# Shaping a minibinder for an anti-sigma factor antagonist

The target is an anti-sigma factor antagonist from Streptosporangiaceae, or possibly one domain of it. Its binding site is mostly helical, with a mix of nonpolar, small polar and positively charged residues. All structures and binding effects described here are inferred by computation rather than measured.

Target sequence: MAELHISTEPITSDAGDGGSSGSLGVVTVRGTLDFITHEAASELFDKAFAQYGPHLVMDLLGLDFLDSRATGLLVSCWKRALDEGGWLALVAVEKGAARALWITGLASHVPVFPTVEAALAAAPPRAPQ

Starting minibinder, 81 residues: PNFFDLLEEILRILRRFGPDDDFDEEEIQRNLFRILLEIDDLDEEYSGSDEEGSEELRRAYMLLDEIIAEIDRRLERRRRQ

The binder's helix 2 lies along target T71 to K79 and W102 to H109, while its helix 3 runs from target F35 past S68 to R99. Mutations always belong to the binder, and each trial is built on and compared with the best design so far.

## The aromatic and acidic side chains of helices 2 and 3

Trial 1. What does L11E/Y61W do to the starting design?

Result: Predicted affinity is essentially unchanged, and neither mutation is kept. Tryptophan at binder position 61 does what tyrosine does, resting against target F35, S68 and R69 and keeping a backbone hydrogen bond to S68. Binder position 11, in helix 1, has no lasting contact with the target in either form.

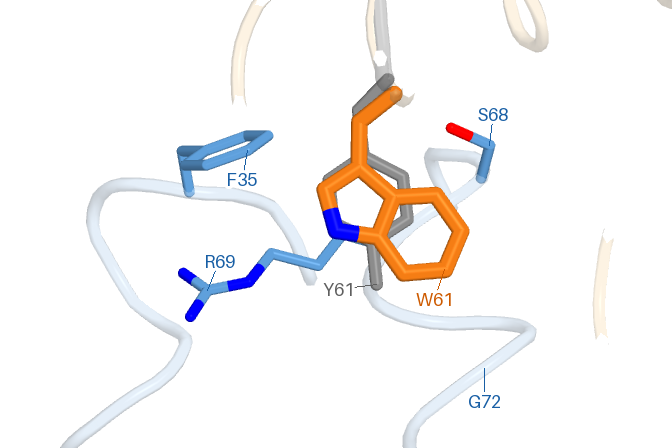
Y61W beside target F35, S68 and R69, with the old side chain in gray, the new one in orange and target residues in blue. In every panel, a dashed line is a polar contact in that particular model; a bond that most other predictions lack is treated as absent in the text.

Trial 2. How does helix 3 respond to Y61K/D65L/D72F?

Result: The variant is far less likely to bind, by the model, and is dropped. It has no reliable placement on the target, so its new contacts are unknown. The mutations remove the ring against target F35, the aspartate that hydrogen-bonds to target S68, and the salt bridge to target R99. Any of these losses could contribute.

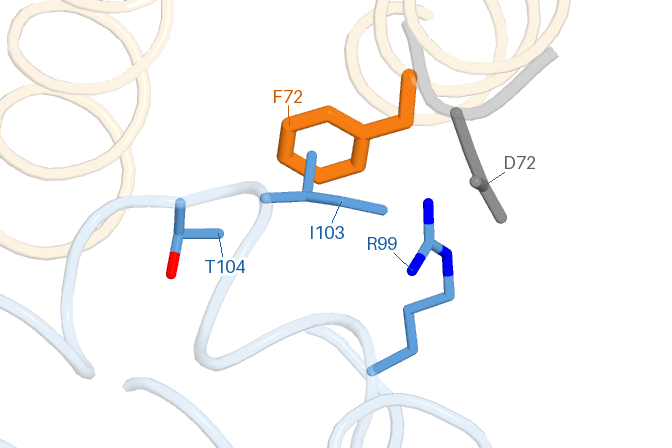
D72F overlaid on the earlier design's pose, near target R99, I103 and T104.

Trial 3. What follows from F33V/L64N/E76F?

Result: The modelled interaction gets much weaker, so the starting design stays. Binder V33 reaches target G105 and L106 but lacks phenylalanine's contact with H109 and its backbone hydrogen bond with T104. Binder N64 only grazes target S68, where leucine sits closely, and binder position 76 loses its faint contact with target K95 and R99. A smaller side chain at 33 may fill its space poorly, though the trial does not isolate it.

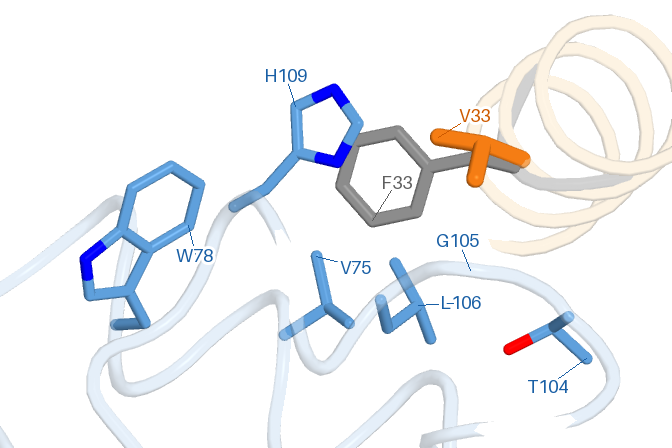
F33V among target T104, G105, L106 and H109.

Trial 4. Does the conservative set D40E/Y61W/E76D shift binding?

Result: The model sees little difference, and the set is left behind. Binder E40 touches target G72 and S76 but gives up aspartate's hydrogen bond to S76 and salt bridge to K79. Binder D76 gains a salt bridge to target R99, and the tryptophan again stands in for tyrosine. The polar changes may offset each other, or each may matter little.

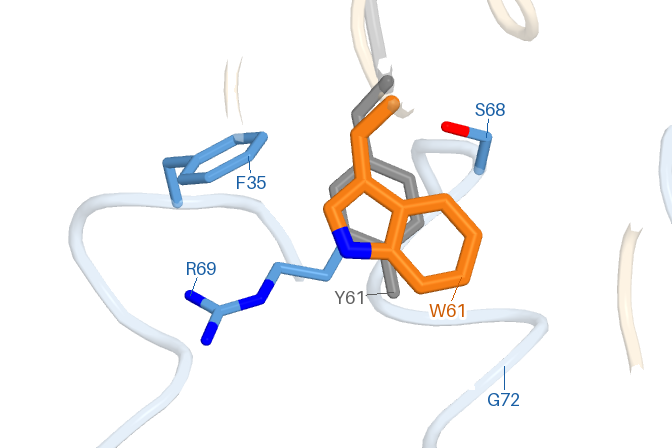
Y61W with target F35, S68, R69 and G72.

Trial 5. What about F33Y/E44Q/L64Q?

Result: Predicted binding holds level, and nothing is carried forward. Binder Y33 preserves the ring's contacts with target L106 and H109, along with the backbone hydrogen bond to T104. Binder Q44 loses the hydrogen bond to target S76, and binder Q64 only brushes target S68, which suggests that neither original contact is essential.

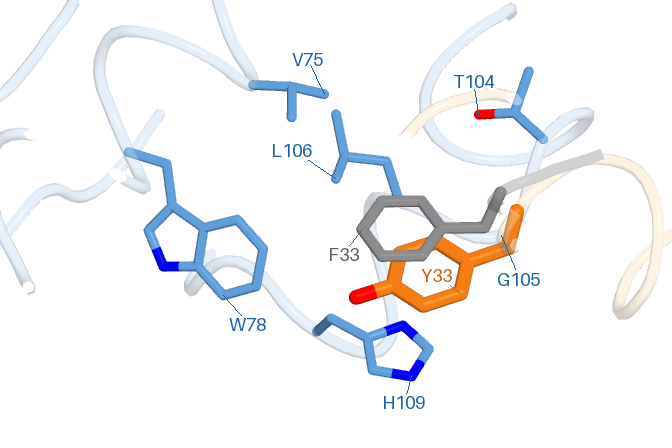
F33Y next to target T104, L106 and H109.

Trial 6. Where does Y61R/D72T lead?

Result: The variant is about as likely to bind, by the model, and is not adopted. Binder R61 keeps the backbone hydrogen bond to target S68, but leaves F35 and brings a positive charge close to R69, which loses its salt bridge with binder D43. Binder T72 still touches target R99, without the charge pairing or the contact with I103. Fresh contacts from binder F33 and D40 may compensate.

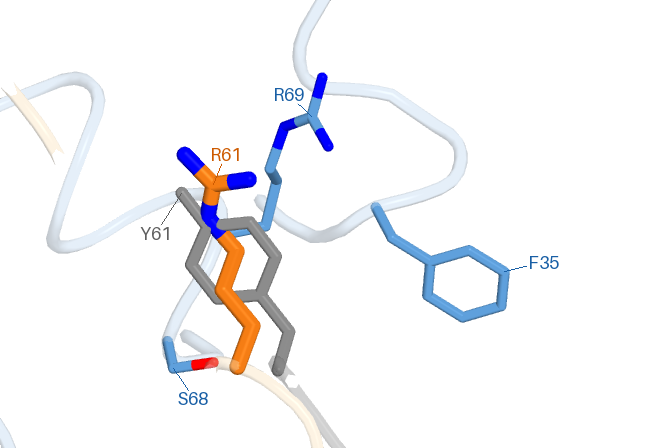
Y61R alongside target F35, S68 and R69.

## The nonpolar face of helix 2

Trial 7. How does F33I/D40G/D41E fare?

Result: The modelled interaction is about as strong as before, so the starting design remains. Binder I33 lies against target T104, L106 and H109 without the backbone hydrogen bond, suggesting that nonpolar bulk can serve here without a ring or that bond. Binder G40 scarcely reaches target S76, and positions 40 and 41 both lose their salt bridges to target K79 at no evident net cost.

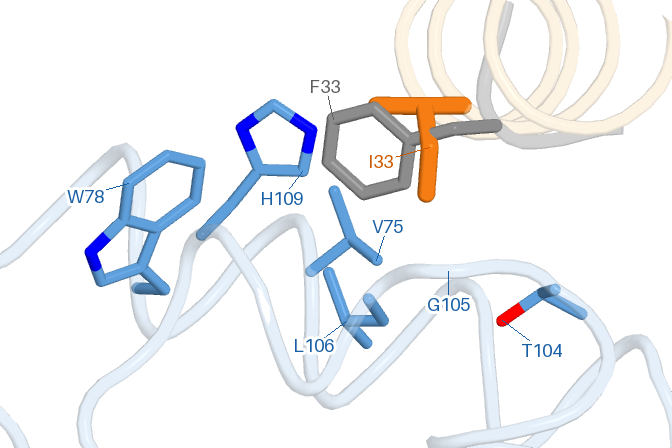
F33I amid target V75, T104, L106 and H109.

Trial 8. What is the effect of L32R/R79F?

Result: The pair is predicted to impair binding severely and is discarded. The model settles on no dependable arrangement of the complex. In the starting design, binder L32 rests on target I103 and T104, a patch that plausibly disfavors a long, charged side chain. Binder R79 sits near the like charges of target K95 and R99, but any relief from replacing it is not enough.

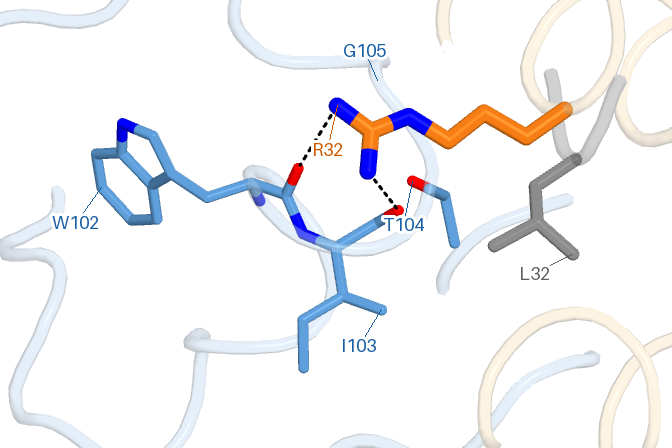
L32R by target W102, I103, T104 and G105.

Trial 9. What happens with F33H/L36H/L37F?

Result: Predicted affinity is much lower, and the mutations are dropped. Binder H33 hydrogen-bonds to target H109 but loses the backbone bond with T104. Binder H36 keeps leucine's contact with target T71, but trades G72 and V75 for a hydrogen bond to the S68 backbone. Binder F37 settles against target V75 and L106, where leucine has little contact. The new hydrogen bonds probably do not repay the cost of burying polar rings on a largely nonpolar surface.

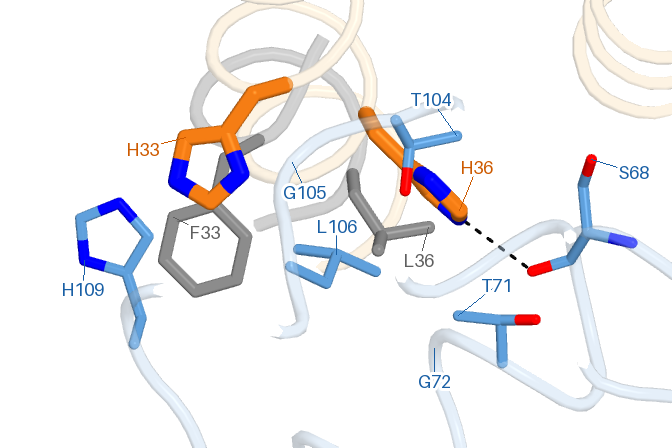
L36H and F33H with target S68, T71, G72, L106 and H109.

## The middle of helix 3

Trial 10. Does I68L/D72E make a difference?

Result: Binding is predicted to stay much the same, and the pair is not kept. Binder L68 holds on to target I103 while exchanging T104 for S68. Binder E72 also touches target I103 but lets go of R99. As in trial 6, that salt bridge looks dispensable.

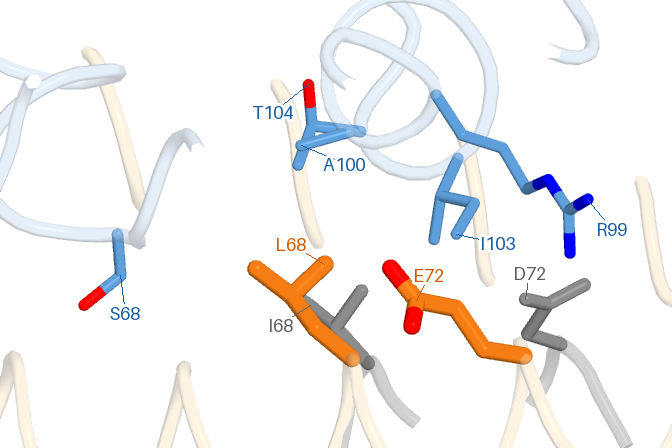
I68L and D72E near target S68, R99, I103 and T104.

Trial 11. What comes of L64Q/D65V/E76Y?

Result: These mutations are predicted to diminish binding sharply, and the starting design stays. Binder D65 hydrogen-bonds to both the backbone and the side chain of target S68, whereas valine can do neither and hardly meets it. Binder Q64 only skims target S68, and binder Y76, like the glutamate it replaces, stays marginal near target R99. Because L64Q is tolerated in trial 5, losing the aspartate is the likeliest cause, even though it sits near the like charge of target D67.

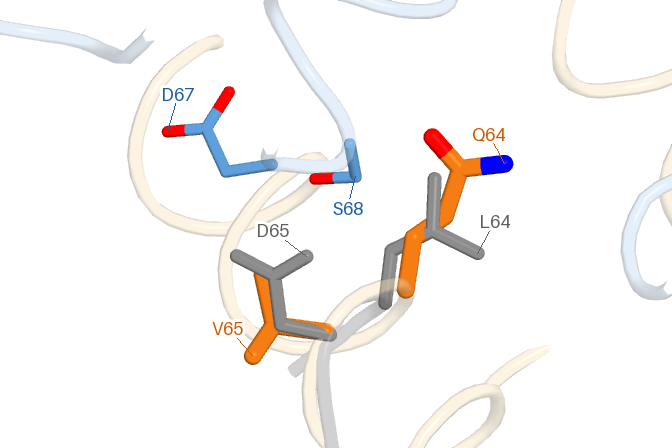
D65V and L64Q opposite target D67 and S68.

## Along helix 2 and around the rim

Trial 12. How does replacing two aspartates, D40V/D72A, play out?

Result: Predicted affinity is higher, and this becomes the best design so far. Binder V40 gives up polar bonds to target S76 and K79 and fits against G72, V75 and S76, while binder E44 picks up a salt bridge to target K79. Binder A72 keeps a simple contact with target R99, losing the salt bridge and I103, and binder I68 now reaches target A100. Valine may suit its shallow patch because it has no charge to strip of water, but either mutation could supply the gain.

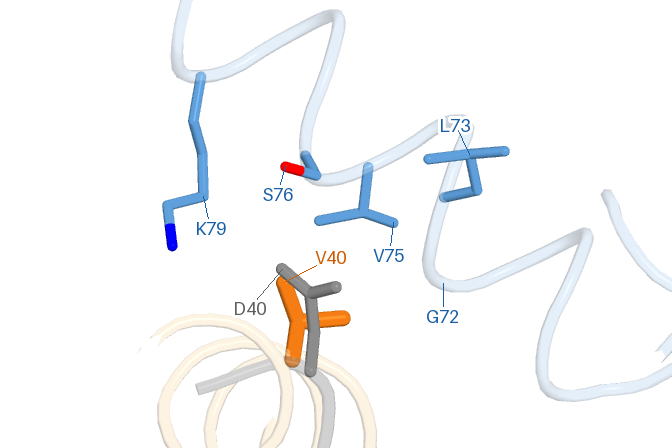
D40V facing target G72, V75, S76 and K79.

Trial 13. On this new background, what does Q29W/L36R/E44Q do?

Result: By the model, the variant is far less likely to bind, and it is set aside. Binder W29 loses glutamine's hydrogen bond to the target W102 backbone and makes only glancing contact with I103 and T104. Binder position 36 moves from target V75 to T71 and L106, and binder Q44 loses the bonds to target S76 and K79. Binder F33 and Y61 also lose their backbone hydrogen bonds. Together with trial 9, this suggests that a polar residue at 36 unsettles the interface, though it is never changed alone.

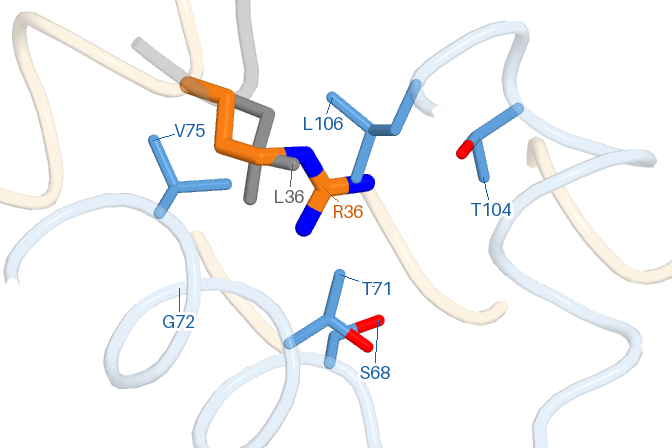
L36R among target T71, G72, V75 and L106.

Trial 14. And what of F17L/Q29E/E45A?

Result: The set is predicted to improve binding, and all three mutations join the best design so far. Binder E29 stays against target G105 and swaps the hydrogen bond to the W102 backbone for one to S108, whose hydroxyl is a natural partner for a carboxylate. Binder L32 regains contacts with target I103 and T104 that lapse in trial 12. Binder positions 17, in a loop, and 45, in helix 2, have no persistent target contact before or after, though indirect effects remain possible.

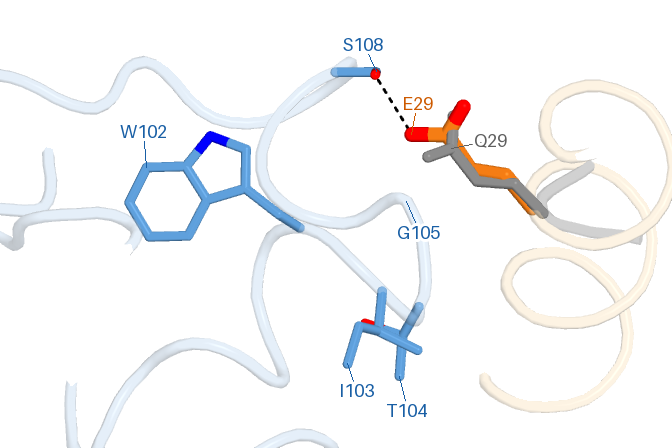
Q29E beside target W102, G105 and S108.

Trial 15. What do the two arginines of E25R/N31R bring?

Result: Predicted affinity hardly moves, and neither is kept. Neither original residue engages the target consistently. Binder R25 forms a new salt bridge with target E94, while binder R31 finds no partner. An exposed charge pair may add little because water competes for both charges.

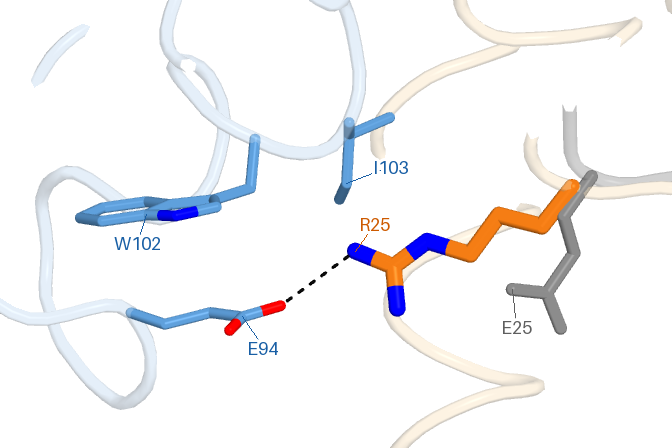
E25R with target E94, W102 and I103.

Trial 16. How does D41N/I71V compare?

Result: The modelled interaction is comparable, so the best design so far stands. Binder N41 replaces the salt bridge to target K79 with a hydrogen bond, and binder V71 touches target I103 as isoleucine does. Both positions seem to accept a close chemical relative.

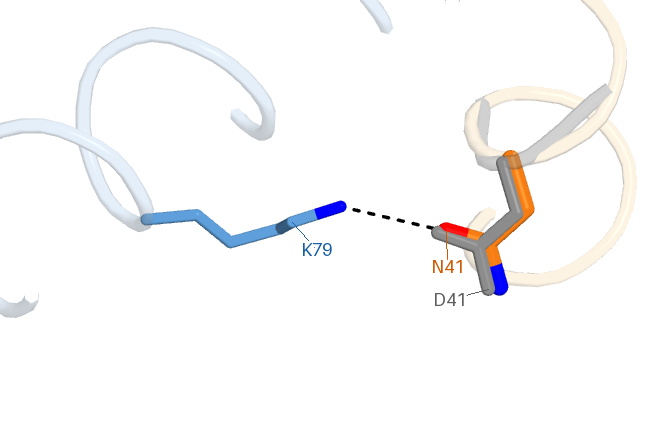
D41N next to target K79.

## The whole interface

The best design overall comes from trial 14. It carries F17L/Q29E/D40V/E45A/D72A, with a confidently modelled interface and higher predicted affinity than the start.

Final sequence: PNFFDLLEEILRILRRLGPDDDFDEEEIERNLFRILLEIVDLDEAYSGSDEEGSEELRRAYMLLDEIIAEIARRLERRRRQ

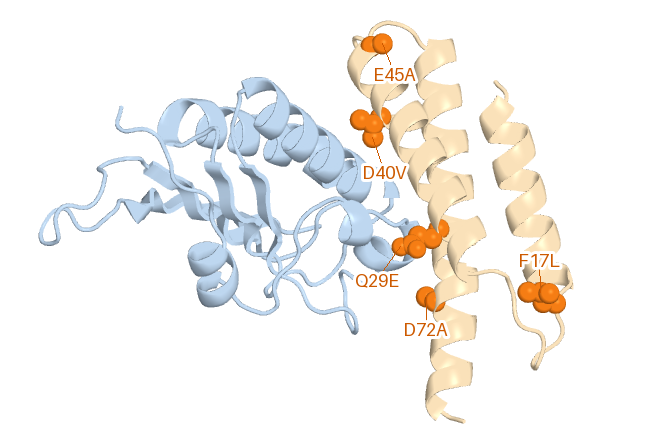
The final complex, with the target in pale blue, the binder in pale orange and side chains that differ from the start as orange spheres.

The predictions favor a nonpolar stripe on binder helix 2, formed by L32, F33, L36 and V40, against target G72, V75 and I103 to L106. Binder position 33 appears to need a bulky, mostly nonpolar side chain, with phenylalanine, tyrosine and isoleucine all accepted. On helix 3, aliphatic residues at 68 and 71 cover target I103, and position 61 accepts tyrosine, tryptophan or arginine.

Among polar contacts, the predictions most favor keeping binder D65 hydrogen-bonded to target S68. The best design also pairs binder E29 with target S108 and places a small alanine at 72 beside target R99. Individual salt bridges to target R69, K79 and R99 appear negotiable.

The changes to avoid are those found in variants with much lower predicted affinity, chiefly charged or polar residues at binder positions 32 and 36, valine or histidine at 33, and nonpolar residues at 65. Since every trial combines mutations, each of these preferences remains an inference.